Target, a DUF2299 domain-containing protein from Nitrosocosmicus: MEMTDDNKEFIFNSITQWLRDSNFIISEEKVTVVTSEFYAKAILTSDQEHILEIVSSSGIETRFMLRVRVHVSEQQLEMYESLEPKEKLTLDDKTSSVIYPQGQSFVIKDIFALLEKIASIEPKSIDAKHEFLQNVLNLFESARRLEINFKEFFSNHTRKN

Starting binder: NYEGMSPKDRRKAEWLDAAIEFSKAIVENGKDKMSDDELLKAVAEAEFYIRAKEEFLEWVASQ

Every structure and binding outcome here comes from prediction, and nothing was measured.

## Candidate 1: L39K and E47Q

In the binder's second helix, L39 rests against target I60 and E47 against target T32. What happens with lysine and glutamine in their places?

Result: The candidate is predicted to bind more weakly and is set aside. The binder docks differently, and neither new residue keeps a steady contact. Lysine may be a poor partner for nonpolar I60, though either substitution could be responsible.

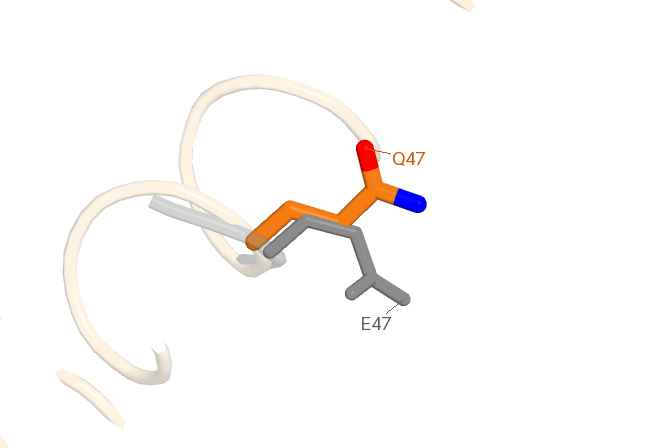
E47Q, with the old binder laid onto the new pose and no target residue near enough to draw; close-ups show old side chains in gray, new ones in orange and target residues in blue. These views use one predicted model apiece and draw its polar contacts as dashes; a bond that most other predictions lack is treated as absent in the text.

## Candidate 2: K31S and E47F

Binder K31, in the first helix, has no steady partner, while E47 touches target T32. How do a small serine and an aromatic phenylalanine fare?

Result: The calculation strongly disfavors the pair, which is dropped. No reliable binding arrangement emerges. Since position 31 lies outside the contacts, the ring at 47 is the likelier cause.

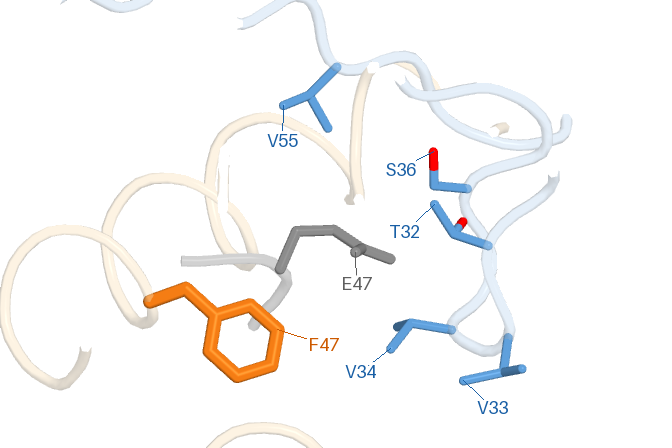
E47F laid onto the earlier pose, near target T32, V33, V34, S36 and V55.

## Candidate 3: D36Y

Binder D36, early in the second helix, lies against I60 in a target loop. Does tyrosine suit this spot?

Result: The modelled interaction gets weaker, so D36 stays. The binder sits differently and the tyrosine finds no lasting partner. A nonpolar neighbor evidently does not guarantee a place for a large ring.

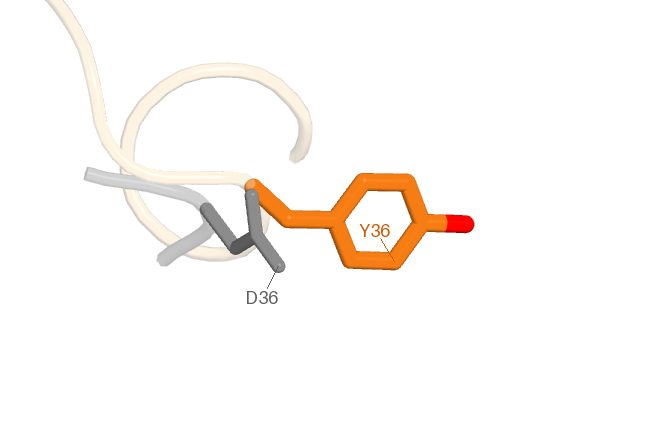
D36Y, with the old binder laid onto the new pose and no target residue near enough to draw.

## Candidate 4: A44W and E45Y

Binder A44 sits against V55 and M65 on the target's strands, and its backbone hydrogen-bonds to target R67. Binder E45 forms a salt bridge with target K109. What do two aromatic residues do here?

Result: Predicted binding is far weaker, and both are discarded. The model cannot place the binder with confidence. Tryptophan probably overfills alanine's space, and tyrosine lacks the charge for a salt bridge.

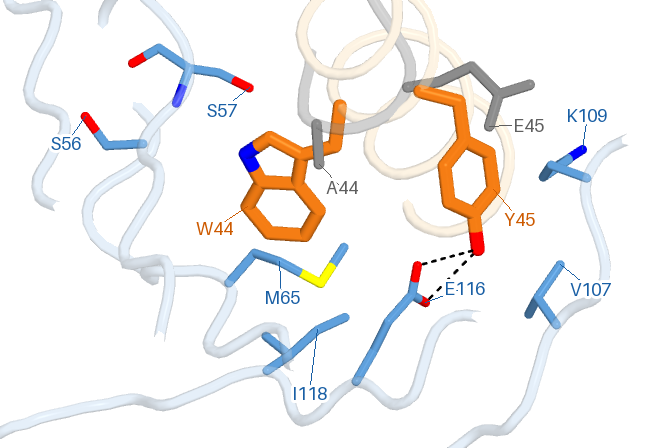
A44W and E45Y, with target S56, S57, M65, V107, K109, E116 and I118.

## Candidate 5: A44N and R51M

Binder A44 lies against target V55 and M65. Farther along the helix, R51 pairs with target E28 and hydrogen-bonds to target Y39, but is also near the positive target residues K30 and K41. How does the exchange work out?

Result: This candidate is disfavored by the calculation and not kept. The docking changes, leaving both new residues without stable contacts. Asparagine may crowd position 44, while methionine cannot reproduce arginine's polar bonds.

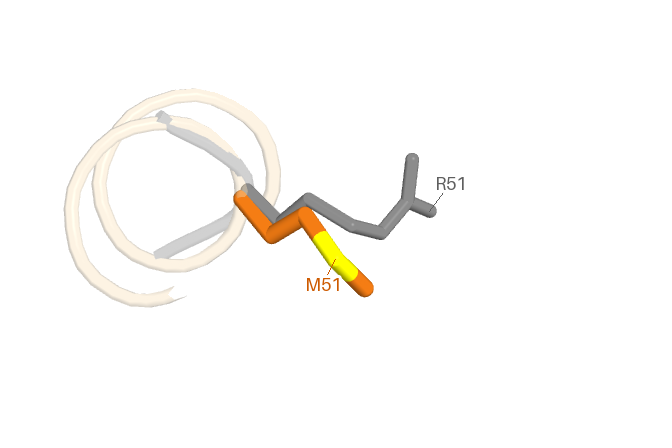
R51M, with the old binder laid onto the new pose and no target residue near enough to draw.

## Candidate 6: E28P and L39I

The binder's own E28, in the first helix, makes no steady target contact, and its L39 touches target I60. What follows from proline and isoleucine?

Result: The modelled interaction gets much weaker, with no trustworthy placement, and the pair is dropped. Proline can break a helix even away from the interface, so it may be the cause, although isoleucine's different branching could also matter.

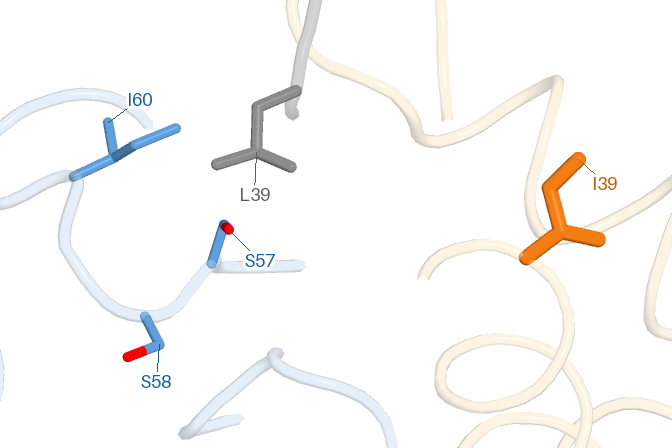
L39I laid onto the earlier pose, beside target S57, S58 and I60.

## Candidate 7: K41I

Binder K41 lays its side chain across target M65 and I118, both nonpolar. What difference does isoleucine make?

Result: Predicted binding is about the same, and lysine stays. Isoleucine keeps the I118 contact but loses M65, while binder R51 comes to touch target K30. A positive charge seems dispensable at 41.

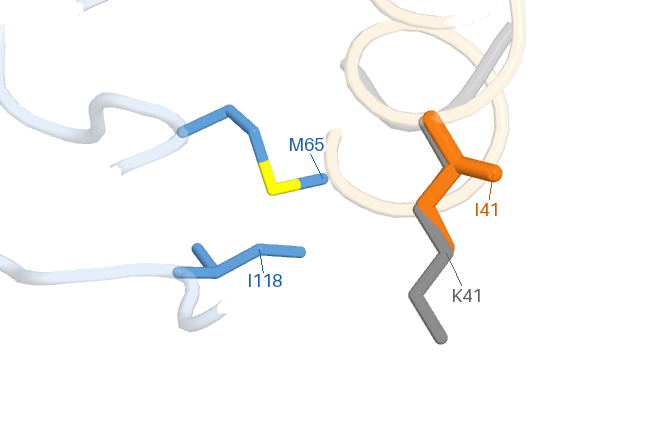
K41I, with target M65 and I118.

## Candidate 8: F48Q and R51V

Binder F48 nestles among target R67, K109, F112 and L114, and binder R51 bonds with target E28 and Y39. How do glutamine and valine compare?

Result: The pair is heavily disfavored by the calculation and discarded. No dependable complex is predicted. Losing both a large nonpolar ring and a salt bridge plausibly explains this, but their shares cannot be separated.

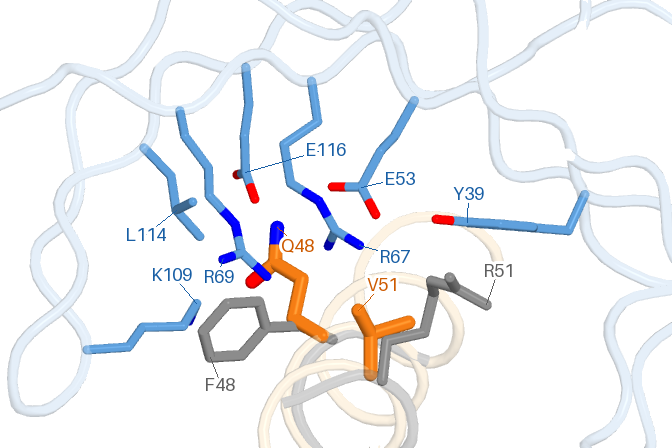
F48Q and R51V laid onto the earlier pose, with target Y39, E53, R67, R69, K109, L114 and E116.

## Candidate 9: A44Y

The methyl group of binder A44 meets target V55 and M65. What does tyrosine do as the only substitution?

Result: The candidate is predicted to bind far more weakly, so alanine remains. The binder's position becomes uncertain. This isolates position 44 and suggests that the helix lies too close to the target's strands to admit a ring.

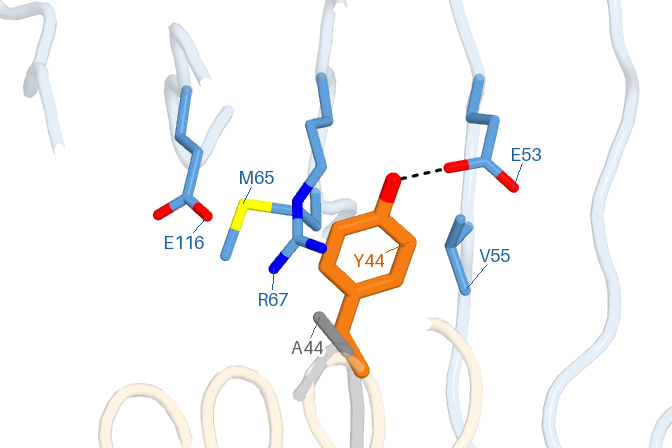
A44Y, with target E53, V55, M65, R67 and E116.

## Candidate 10: W15K and K41R

Binder W15, in the first helix, leans on D110 in a target loop. Binder K41 covers target M65 and I118. What comes of lysine at 15 and arginine at 41?

Result: The modelled interaction gets stronger, making this the best design so far. Both residues keep the old contacts and add salt bridges, K15 to target D110 and R41 to target E116. Elsewhere, binder E47 pairs with target R67, and binder R51 loses its hydrogen bond to target Y39. Better charge matching likely helps, though neither substitution can be credited alone.

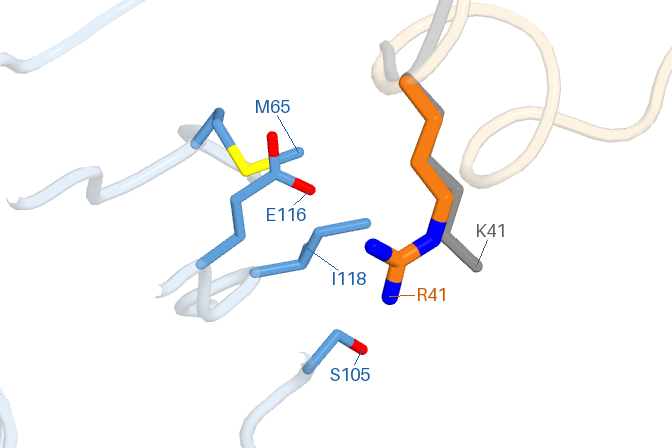
K41R, with target M65, S105, E116 and I118.

## Candidate 11: E47Y

Binder E47 now touches target Y39 and V55 and forms a salt bridge with target R67, while lying near the like-charged target E53. How does tyrosine fare among them?

Result: The calculation strongly disfavors it, and glutamate stays. The model settles on no convincing arrangement. Together with the phenylalanine and glutamine candidates, this suggests that the negative charge is useful here and that rings fit poorly.

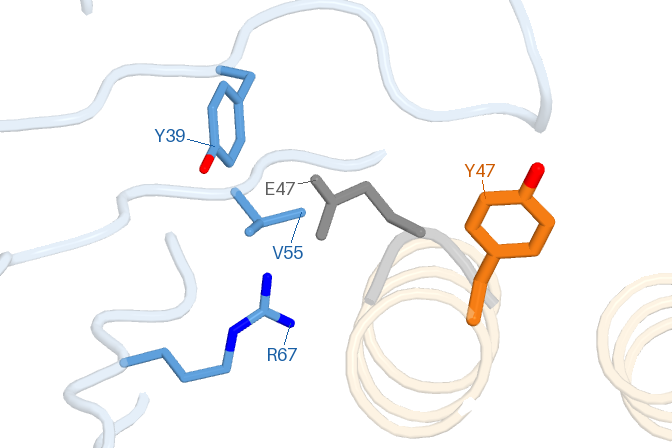
E47Y laid onto the earlier pose, with target Y39, V55 and R67.

## Candidate 12: K12R and K24E

In the binder's first helix, K12 just grazes target I111, and K24 has no steady partner. What is the effect of arginine and glutamate?

Result: This candidate is predicted to bind more tightly and becomes the best design so far. R12 forms a salt bridge with target D110 and rests on I111, while E24 brushes target V34. Binder L16 also gains contact with D110, and binder A52 loses target F112. Arginine's longer reach into the loop is a plausible reason, but the substitutions were not tested separately.

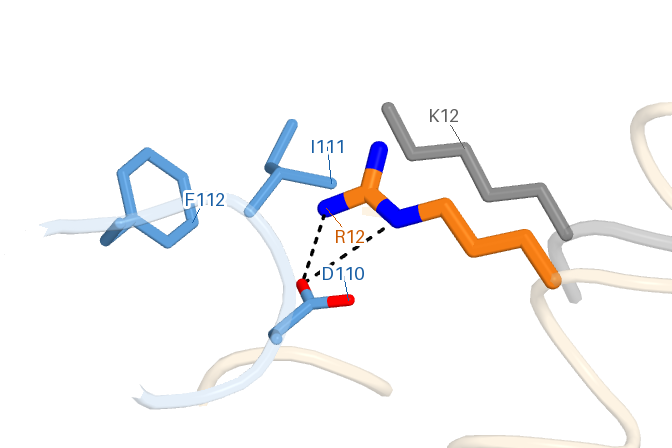
K12R, with target D110, I111 and F112.

## Candidate 13: A44P and E54D

Binder A44 touches target V55 and M65, with a backbone hydrogen bond to R67. Binder E54, later in that helix, has no steady contact. How are proline and aspartate received?

Result: Predicted binding weakens sharply, and neither is kept. The complex can no longer be modelled reliably. Proline probably distorts the helix where it lies tight against the target, although aspartate also favors helices less than glutamate does.

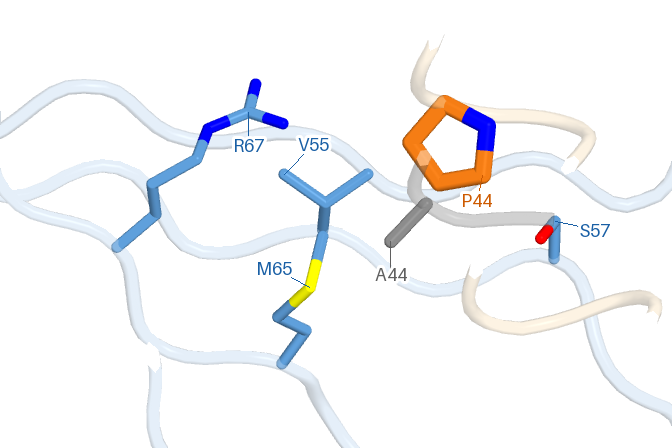
A44P, with target V55, S57, M65 and R67.

## Candidate 14: E54S

Binder E54 makes no lasting contact with the target. What happens when it becomes serine?

Result: The substitution is favored by the calculation and joins the best design so far. Serine has no steady partner either, and the only other change noted is binder E47 lying near the like-charged target E53. The contacts do not explain the gain.

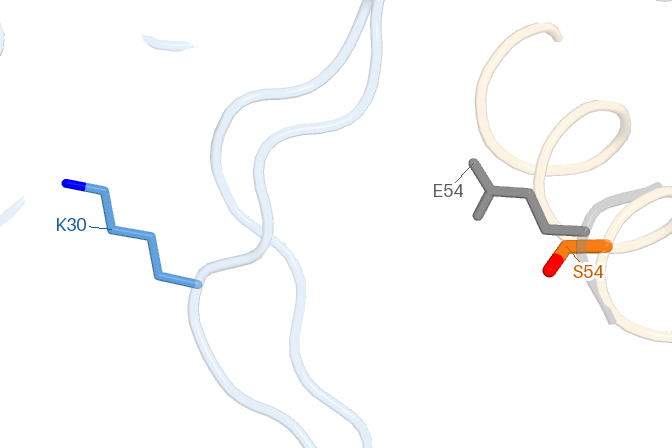
E54S, with target K30.

## Candidate 15: L39Y and V43Q

Binder L39 meets target I60, and binder V43 sits against target S36 and S57. Do tyrosine and glutamine suit these loops?

Result: The modelled interaction gets weaker, so the pair is set aside. Q43 hydrogen-bonds to both serines and touches target F38, and binder R41 gains a hydrogen bond to target S105. The new tyrosine only skims target T35 and I60. The added bonds may not repay the loss of snug nonpolar contact.

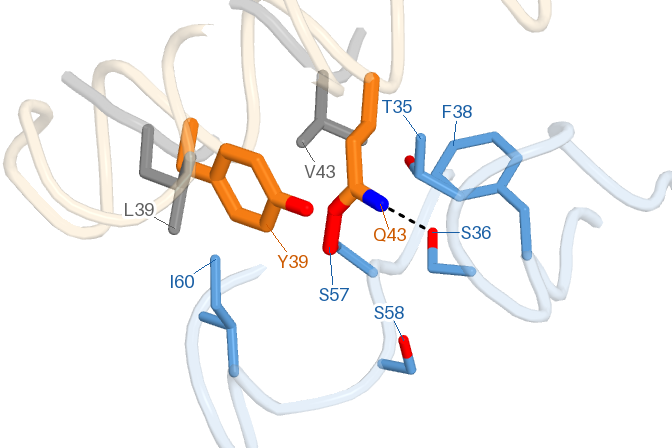
V43Q and L39Y, with target T35, S36, F38, S57, S58 and I60.

## Candidate 16: K31R

Binder K31 has no steady contact with the target. Does arginine change anything?

Result: Predicted binding is essentially unchanged, and lysine is retained. Arginine finds no partner either, which probably explains the indifference. Binder E24 loses target V34, and binder R51 lies near the positive target K41.

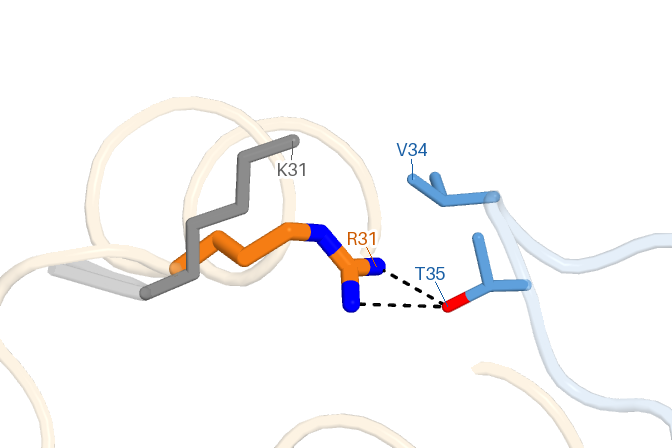
K31R, with target V34 and T35.

## Candidate 17: A44Q and Y49L

Binder A44 fits against target V55 and M65, and binder Y49 lies along target K109. What do glutamine and leucine bring?

Result: The candidate is predicted to bind much more weakly and is dropped. Q44 keeps V55 and M65 and hydrogen-bonds to target S57, but the backbone bond to R67 disappears. L49 only grazes target K109 and F112. The binder shifts, and its E24, L39 and L40 lose target V34, I60 and S56 respectively. Glutamine may push the helix out of place, though losing tyrosine could contribute.

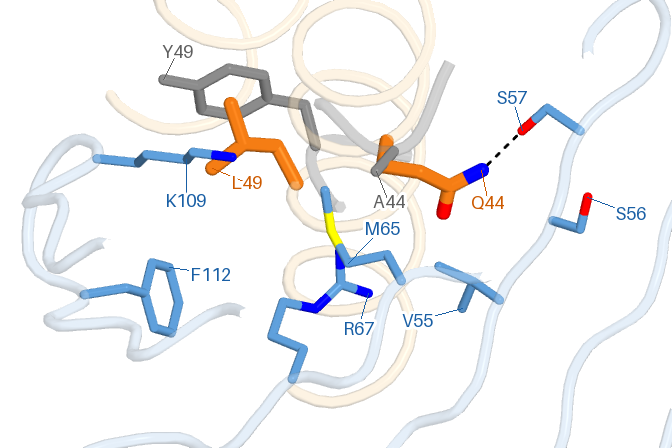
A44Q and Y49L, with target V55, S56, S57, M65, R67, K109 and F112.

## Candidate 18: F48N

Binder F48 lies among target R67, K109, F112 and L114. Can asparagine take its place?

Result: The calculation disfavors it by a wide margin, so phenylalanine stays. No credible docking is found. As with glutamine earlier, a smaller polar group likely cannot replace the ring's contact with the nonpolar residues and the long stems of arginine and lysine.

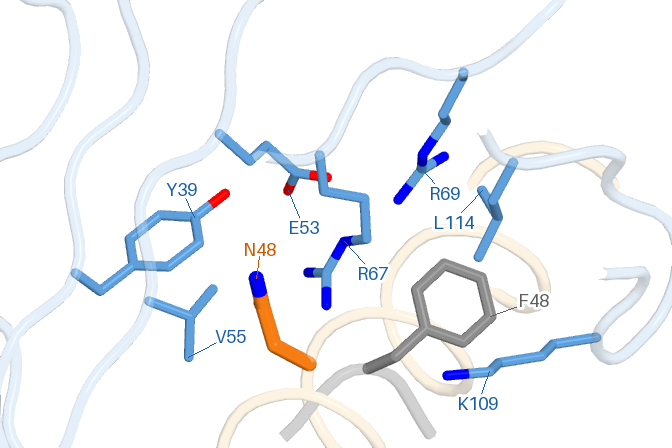
F48N laid onto the earlier pose, with target Y39, E53, V55, R67, R69, K109 and L114.

## What this target wants

The best design overall is candidate 14, which carries K12R, W15K, K24E, K41R and E54S. It has a confidently modelled interface and is predicted to bind far more tightly than the starting binder.

Final binder: NYEGMSPKDRRRAEKLDAAIEFSEAIVENGKDKMSDDELLRAVAEAEFYIRAKSEFLEWVASQ

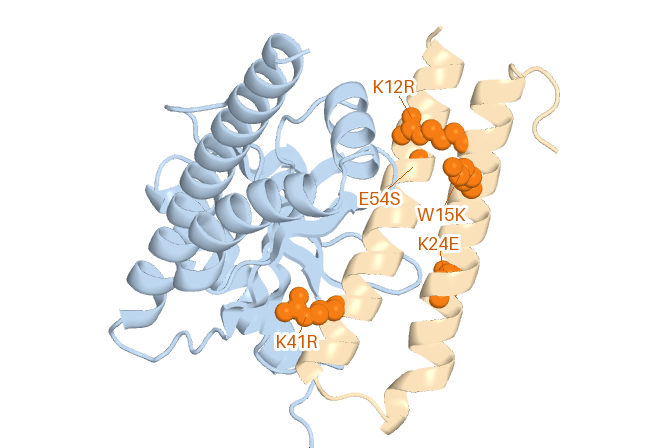
The final complex, with the target pale blue, the binder pale orange and side chains that differ from the start as orange spheres.

The predictions favor a second helix lying close against the target's strands. They want a small alanine at binder position 44, facing target V55 and M65, and a large nonpolar ring at 48, beside target F112 and L114. Binder L39, L40, V43 and Y49 extend this contact, with L40, never substituted, spread across target S56, I60, R63, F64, M65 and I118.

Around that core, the favored design matches charges: binder D37 with target R63, E47 with R67, R51 with E28 and E55 with R69. On the first helix, binder R12 engages target D110 and I111. Binder K15 and R41 arrived in a favored pair, but their salt bridges do not persist in the final model, where R41 simply touches target I118.

The predictions argue against larger side chains at binder position 44, rings at 36 or 47, and polar amides at 48. Candidates that placed proline in a helix or replaced L39 or R51 were also disfavored, though always alongside another substitution.